Biochemist: The target is peflin: MIGMFDRDRNGTINFNEFAALWKYIQDWRNCFERFDRDRSGNIDANELNHALQTFGYNVSPAFCAVLVRKFDRSDARTMKLDDFIQCCVMIKSLTEAFRKKDTALRGTVKIHYEEFLEMVLENGIH

The starting nanobody, numbered sequentially like the target, is: EVKLVESGGGLVQPGGSLRLSCAASGFTFSKFLMAWYRQTPGKQRDLVADITPTGYTYYGDSVKGRFTISRDNTKNTVYLQMNSLKPEDTAVYYCTALRLNLATPSEIYESWGQGTQVTVSS

In silico complex, binder last:
Amino acid sequence: MIGMFDRDRNGTINFNEFAALWKYIQDWRNCFERFDRDRSGNIDANELNHALQTFGYNVSPAFCAVLVRKFDRSDARTMKLDDFIQCCVMIKSLTEAFRKKDTALRGTVKIHYEEFLEMVLENGIH
Amino acid sequence: EVKLVESGGGLVQPGGSLRLSCAASGFTFSKFLMAWYRQTPGKQRDLVADITPTGYTYYGDSVKGRFTISRDNTKNTVYLQMNSLKPEDTAVYYCTALRLNLATPSEIYESWGQGTQVTVSS
């Protein structure tokens, strides 16, 4: 998060950078709250699926359960706001990389093994 | 100009059915979440149902199993089939359109229709 806004690269955040970071987090909080239907402060796999489908990512509920387990460090099978942000940013990054290779919009691609590893390293690990 | 026009409301007896329609124009309909909200006097608007750009549907607990939301992207229209209507379903029903963008979550676009009255009484 902080590295996204440290444009002067001196390792400090000035007031304008902090205000931008604060607004970015509040915008994500507003988005998160639209899908946190019971106001628990957490998003479960079904709520995550609803969110991703609203963004236009057609994924299964089973895949969303996998995502929740991967991002949920508390073993509660839910996501906090910061987990939700990281998950959504990763899904966006990976989807964009996939779409660059899926030029015919078929929903499938053929890639060589090393090409697949490069895609994961560039989009999935950050 | 973004425009949402509801129709199909009216007076119906308990146990009856109505089908609401919402014709949309002025935006790329297929990219929007479409929803129905309802409001009774003195209360907040409640989400009745929504349908995502991908076709995923959500229903409020009080209408689940009785109402069905659907969309026709070729006609830019969203529908709400309301069956087994009860007096507590009486409300003004609003069509809404919502666009969320992961790249810029602050750029939320949300539009509301004028509403159509549904009255369930004997």
């Amino acid at each position: 998060m902080i590295g996204m806004f440290d444009r002067d690269r001196n390792g400090t955040i000035n007031f304008n950078e902090f205000a931008a970071l604060w607004k970015y987090i509040q915008d994500w909080r507003n988005c998160f709250e639209r899908f946190d239907r019971d106001r628990s402060g957490n998003i479960d796999a079904n709520e995550l699926n609803h969110a991703l489908q609203t963004f236009g990512y057609n994924v299964s509920p089973a895949f969303c359960a996998v995502l929740v387990r991967k991002f949920d460090r508390s073993d509660a099978r839910t996501m906090k706001l910061d987990d939700f942000i990281q998950c959504c940013v990763m899904i966006k990054s990976l989807t964009e990389a996939f779409r660059k290779k899926d030029t015919a919009l078929r929903g499938t691609v053929k890639i060589h093994y090393e090409e697949f590893l490069e895609m994961v390293l560039e989009n999935g690990i950050h | 100009e973004v425009k949402l026009v509801e129709s199909g409301g009216g007076l119906v007896q308990p146990g009856g059915s109505l089908r609401l329609s919402c014709a949309a124009s002025g935006f790329t309909f297929s990219k929007f979440l479409m929803a129905w909200y309802r409001q009774t006097p003195g209360k907040q608007r409640d989400l009745v149902a929504d349908i995502t750009p991908t076709g995923y549907t959500y229903y409020g607990d009080s209408v689940k199993g009785r109402f069905t939301i659907s969309r026709d992207n070729t006609k830019n229209t969203v529908y709400l089939q309301m069956n087994s209507l009860k007096p507590e379903d009486t409300a003004v029903y609003y069509c809404t359109a919502l666009r969320l963008n992961l790249a810029t979550p602050s750029e939320i676009y949300e539009s509301w229709g004028q509403g159509t009255q549904v009255t369930v009484s004997s």

Structural biologist: None of these binders has been made or assayed; structures and binding effects alike are predictions.

Biochemist: Take L33T, T52N, T54A and Y56N. Binder L33, T52 and Y56 cover target H50, Q53 and T54, while binder T54 hydrogen-bonds to target Q53. Would these mutations tighten or loosen the grip?

Structural biologist: Loosen it, the predictions say. No reliable pose emerges, so contacts cannot explain the loss.

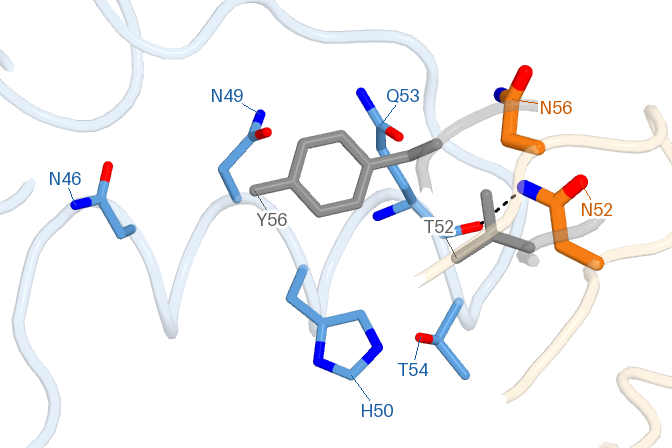
Binder Y56N and T52N appear near target H50, Q53 and T54, with old side chains gray, new ones orange and target residues blue. Throughout, dashed lines are the polar contacts of just the one model drawn; the text goes by what most predictions agree on, which may be fewer bonds.

Biochemist: Binder T54, in CDR2, also touches target loop residues G56 and N58. Summarise the binding consequence of T54Y.

Structural biologist: Enhanced predicted binding, making this the working design. The tyrosine lies against target Q53 and N58 and hydrogen-bonds to the G56 backbone, while binder T52 gains a hydrogen bond to target Q53. The broad ring probably covers the loop better.

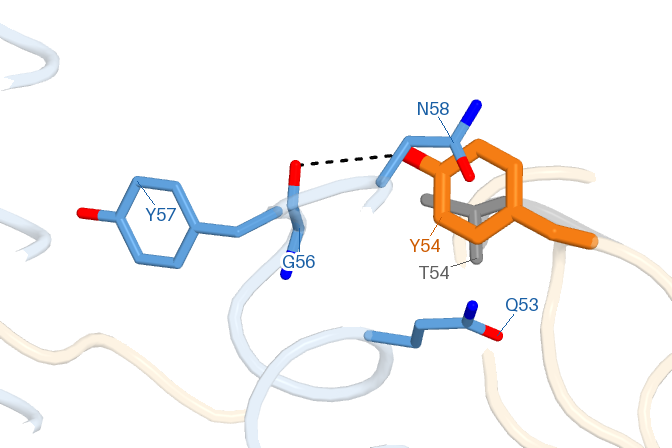
Binder T54Y is shown with target Q53, G56, Y57 and N58.

Biochemist: Now L33Y, Y58D, L98S and R99N. Binder Y58 contacts target R37, binder L98 meets target R34 and T54, and the other two only graze peflin. Does this design bind more strongly?

Structural biologist: No, predicted binding weakens greatly, with no dependable pose. Shortening two side chains that support target arginines may contribute, but no mutation is isolated.

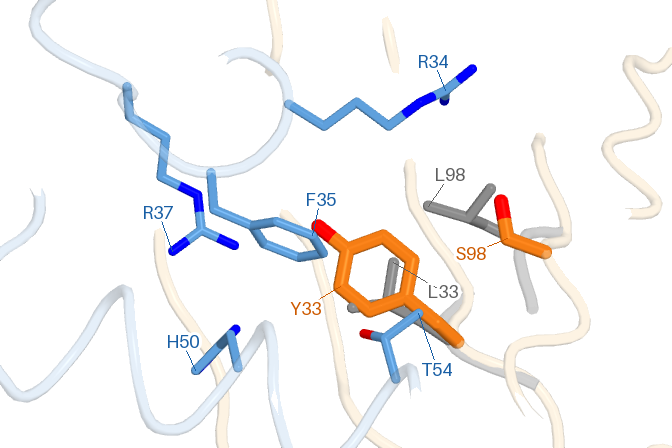
Binder L33Y and L98S are overlaid on the earlier pose near target R34, F35 and T54.

Biochemist: Binder N101, in CDR3, just brushes target F55. Would N101S tighten or loosen the grip?

Structural biologist: Neither, by prediction, so it is set aside. Serine makes the same glancing contact, suggesting this side chain contributes little.

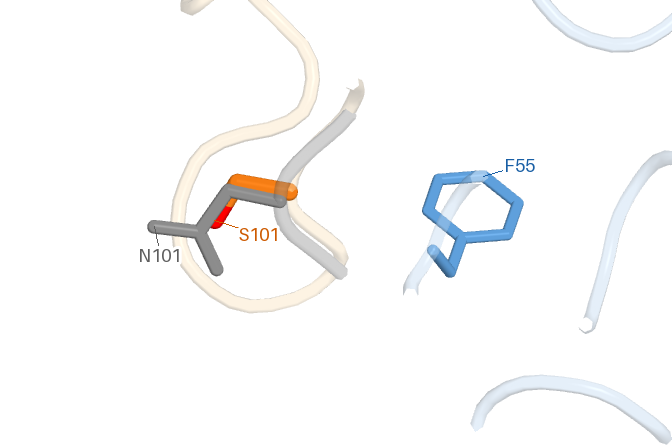
Binder N101S is shown beside target F55.

Biochemist: Consider Y56S, L100M, N101S and S106G. Binder Y56 touches target Q53 and P61; binder L100 meets target F35, T54 and F55; binder N101 grazes F55; and binder S106 contacts target D27. What is the consequence?

Structural biologist: Enhanced binding is predicted, and all four join the working design. Binder S56 hydrogen-bonds to target H50 and, through its backbone, to Q53. Binder M100 loses a backbone hydrogen bond to target T54 but spans C31, R34, F35 and F55. The other two hardly engage. A small polar group and a flexible hydrophobic chain plausibly fit these helices better, though the credit cannot be divided.

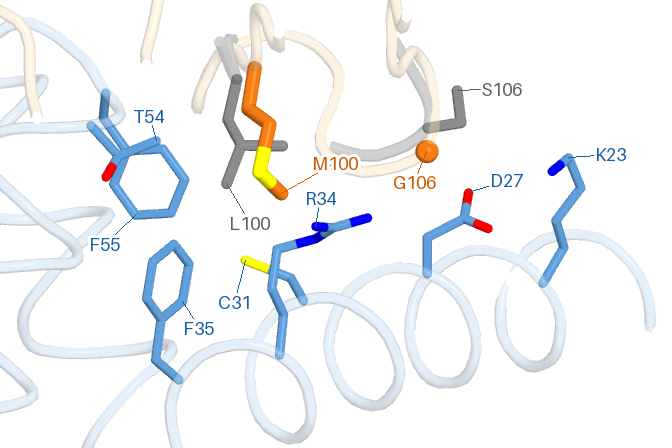
Binder L100M and S106G are shown with target D27, C31, R34, F35 and F55.

Biochemist: Binder S101 skims target F55, and binder L102 sits among target W28, F55, Y57, C88 and K92. Do S101T and L102V bring stronger binding?

Structural biologist: Yes, stronger binding is predicted, and both are kept. Valine trades target Y57 for V89, threonine stays peripheral, and binder P105 gains target Y24. The shorter branched chain may seat better in this largely hydrophobic pocket, although valine never appears without its partner here.

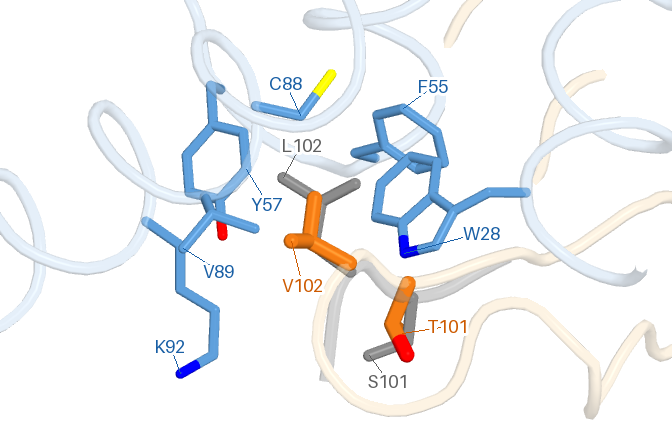
Binder L102V and S101T are shown with target W28, F55, C88 and V89.

Biochemist: Binder P53 scarcely reaches target Q53 and T54. Would P53Q tighten or loosen the hold?

Structural biologist: Neither, in the model, so proline stays. Glutamine hydrogen-bonds to the backbone of both target residues, perhaps only repaying the cost of shedding water.

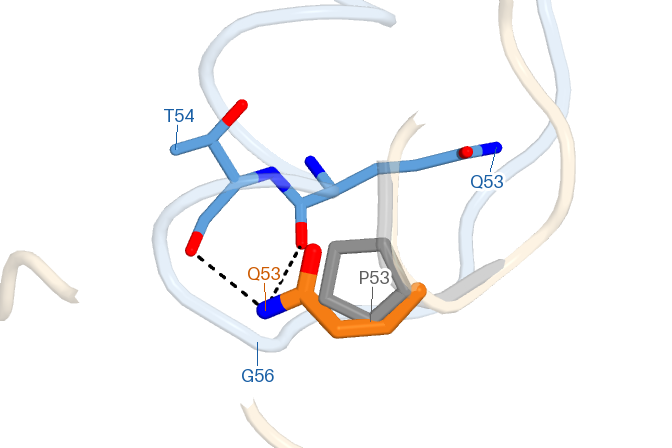
Binder P53Q is shown near target Q53, T54 and G56.

Biochemist: Binder L98 rests against target R34. Summarise the effect of L98Q.

Structural biologist: Essentially unaltered predicted binding, and leucine remains. Glutamine hydrogen-bonds to that arginine, while binder M100 loses target C31. Polar and nonpolar contact seem to serve similarly here.

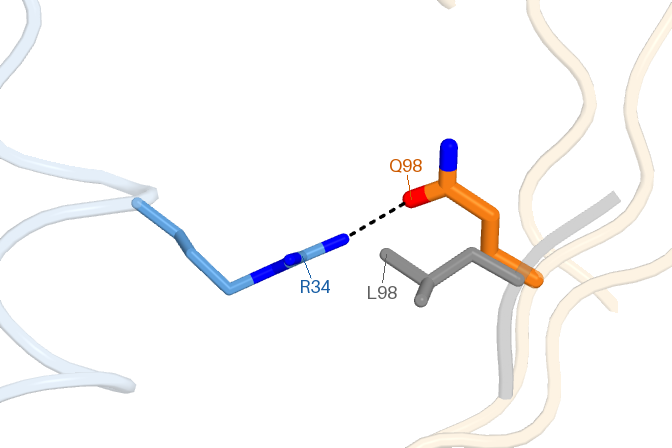
Binder L98Q is shown beside target R34.

Biochemist: Next are D50T, Y54I, G55V and P105L. Binder D50 forms a salt bridge with target R37 and a hydrogen bond with H50. Binder Y54 covers the target loop, binder G55 grazes target Q53, and binder P105 meets target Y24, D27 and W28. Does binding strengthen?

Structural biologist: No, it is predicted to weaken sharply. Without a trustworthy pose, losing the charge pair and aromatic ring is only a possible explanation.

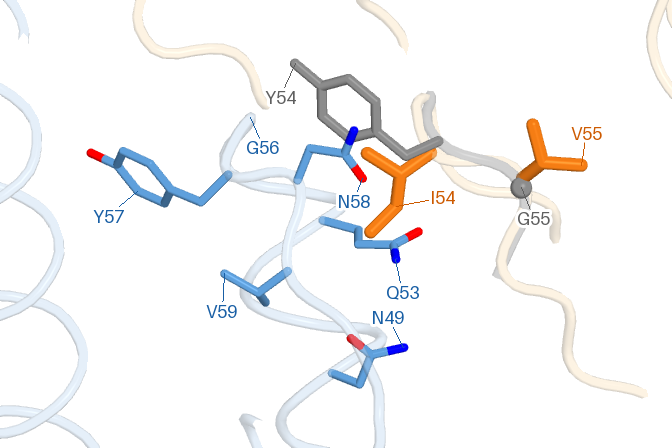
Binder Y54I and G55V are overlaid on the earlier pose near target Q53, G56, Y57 and N58.

Biochemist: Would P105Q alone, replacing the proline against target Y24, D27 and W28, tighten or loosen the grip?

Structural biologist: Loosen it, by prediction. Glutamine retains only target W28. Proline's compact ring probably fits this helix while stiffening CDR3.

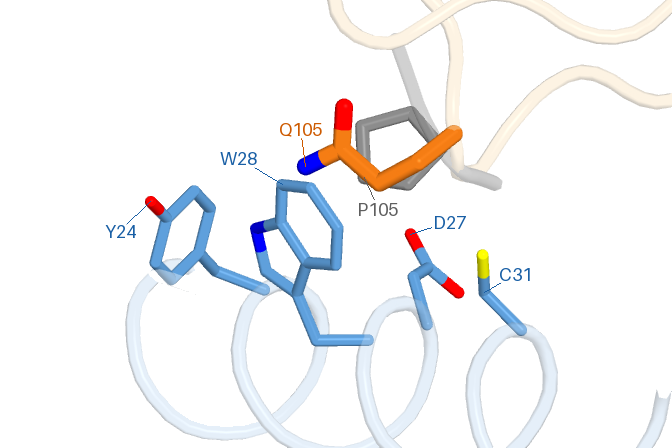
Binder P105Q is shown with target Y24, D27 and W28.

Biochemist: Take D50N, T52S, T57V and T101R. Binder D50 pairs with target R37 and H50, and binder T52 contacts target H50 and Q53. Binder T57 and T101 brush target H50 and F55, respectively. What happens to binding?

Structural biologist: Greatly reduced binding is predicted. Binder N50 and S52 keep their hydrogen bonds to target H50 and Q53, but the salt bridge disappears, as does packing at binder position 52. The missing negative charge is a likely contributor, though four residues change together.

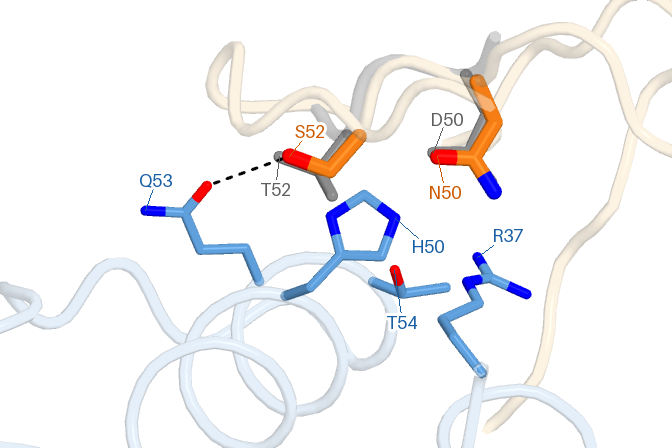
Binder T52S and D50N are shown with target R37, H50 and Q53.

Biochemist: Now Y54W, S56N, V102E and P105D. The old residues contact, respectively, the target's G56 loop, H50 and Q53, the pocket around W28, and the helix bearing Y24. Does this outbind the working design?

Structural biologist: No, computed binding is far weaker. Binder W54 and N56 lose their predecessors' hydrogen bonds. Binder E102 hydrogen-bonds to target Y57 but puts charge among aromatic rings, while binder D105 forms a salt bridge with target K92 yet approaches E96. Charge burial and repulsion may outweigh the new bonds.

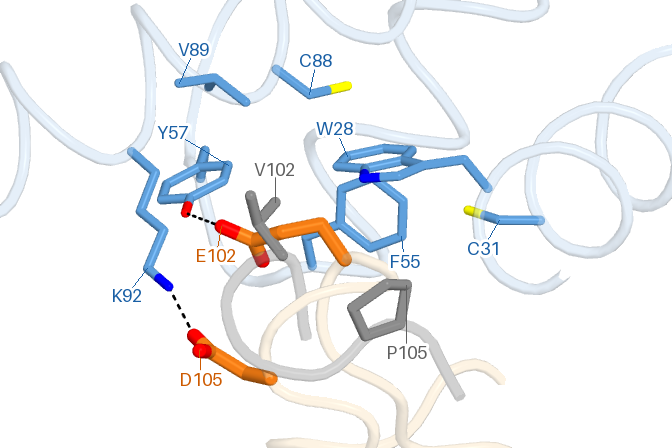
Binder V102E and P105D are shown with target W28, F55, Y57 and K92.

Biochemist: Consider D50A, Y54H, M100V and T101I. The originals respectively pair with target R37, cover the target loop, span target C31, R34, F35 and F55, and skim F55. Tighter or looser?

Structural biologist: Much looser, the predictions say, with no credible pose to inspect. Alanine cannot form the salt bridge and valine lacks methionine's reach, so either might contribute.

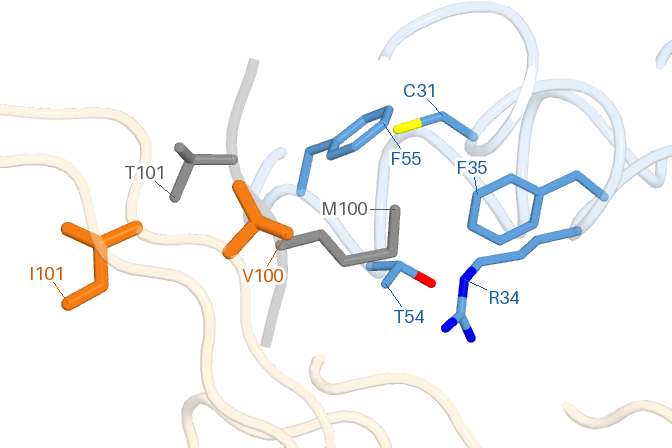
Binder M100V and T101I are overlaid on the earlier pose near target C31, R34, F35 and F55.

Biochemist: Binder Y54 lies along target Q53, G56, Y57 and N58, hydrogen-bonding to the G56 backbone. Summarise the effect of Y54F.

Structural biologist: Predicted binding is about unchanged, and tyrosine stays. Phenylalanine preserves the packing without the hydrogen bond, suggesting the ring matters more than the hydroxyl.

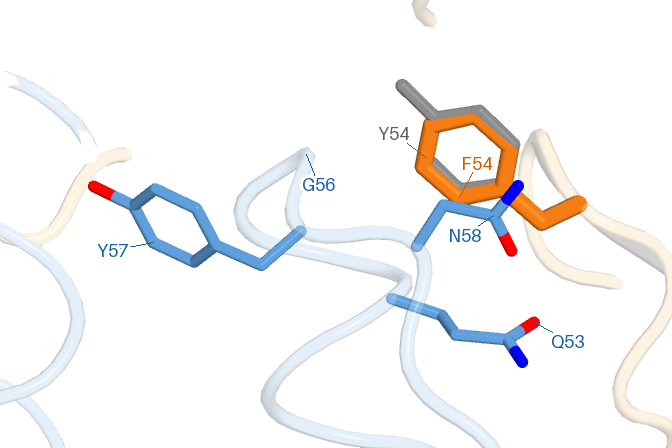
Binder Y54F is shown with target Q53, G56, Y57 and N58.

Biochemist: Binder P53 grazes target Q53 and T54, and binder Y58 leans on target R37. Do P53N and Y58R strengthen binding?

Structural biologist: No; modelled binding roughly matches the working design, so neither is kept. Asparagine makes no lasting contact. Arginine hydrogen-bonds to target H50 and the R34 backbone, but repulsion from target R37 may cancel that benefit.

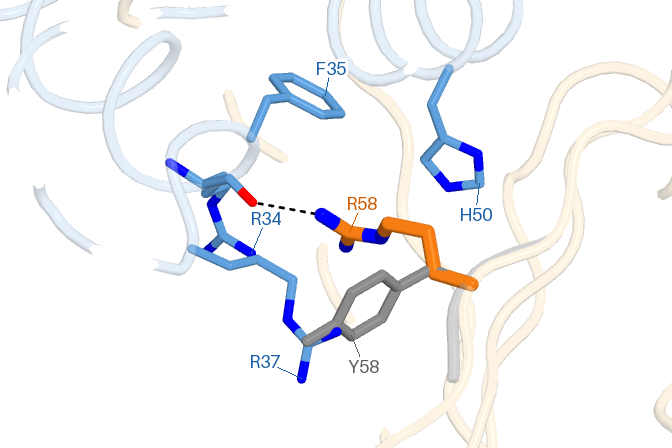
Binder Y58R is shown with target R34, R37 and H50.

Biochemist: Binder P105 nestles against target Y24, D27 and W28. Would P105F tighten or loosen the grip?

Structural biologist: Loosen it, in the model. Phenylalanine meets target W28, C31 and F55, while binder M100 loses target R34 and binder V102 loses target C88 and V89. The bulky ring seems to displace its neighbours.

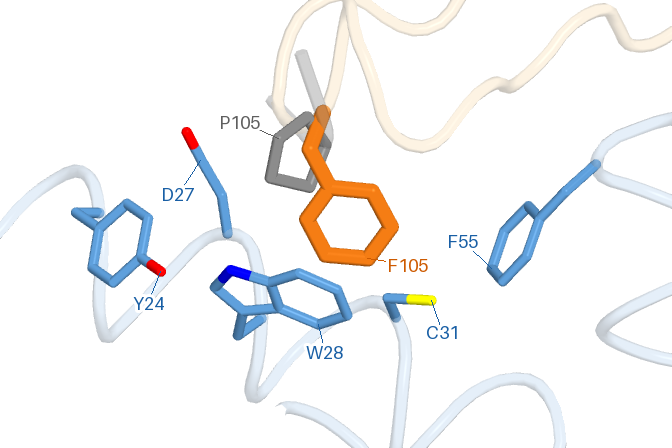
Binder P105F is shown with target Y24, D27, W28, C31 and F55.

Biochemist: Which design ranks best overall?

Structural biologist: The one carrying T54Y, Y56S, L100M, N101T, L102V and S106G, predicted to bind far better than the start: EVKLVESGGGLVQPGGSLRLSCAASGFTFSKFLMAWYRQTPGKQRDLVADITPYGSTYYGDSVKGRFTISRDNTKNTVYLQMNSLKPEDTAVYYCTALRMTVATPGEIYESWGQGTQVTVSS

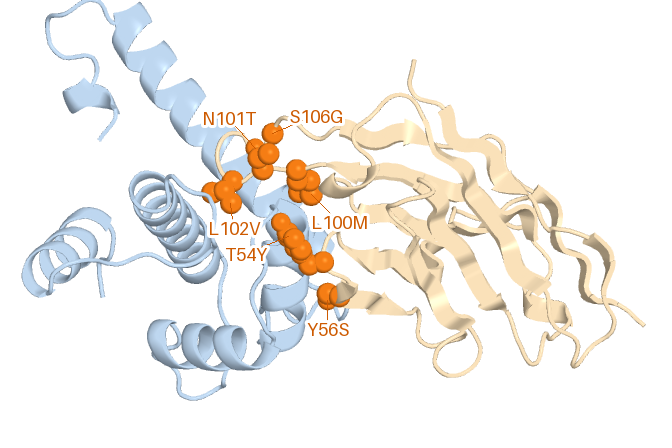
The final complex shows peflin in pale blue and the binder in pale orange, with side chains that differ from the start as orange spheres.

Biochemist: What does peflin want from a binder?

Structural biologist: In CDR2, the predictions favor tyrosine or phenylalanine at 54 against the target loop. In CDR3, they favor proline at 105 over glutamine or phenylalanine. Combined mutations suggest, less certainly, aspartate at 50 facing target R37, serine at 56 beside target H50, flexible methionine at 100, and compact, hydrophobic valine at 102. Binder positions 53, 98 and 101 tolerate some change, and extra hydrogen bonds alone need not help. The predictions argue against removing the charge at 50, burying one at 102, or adding bulk at 105.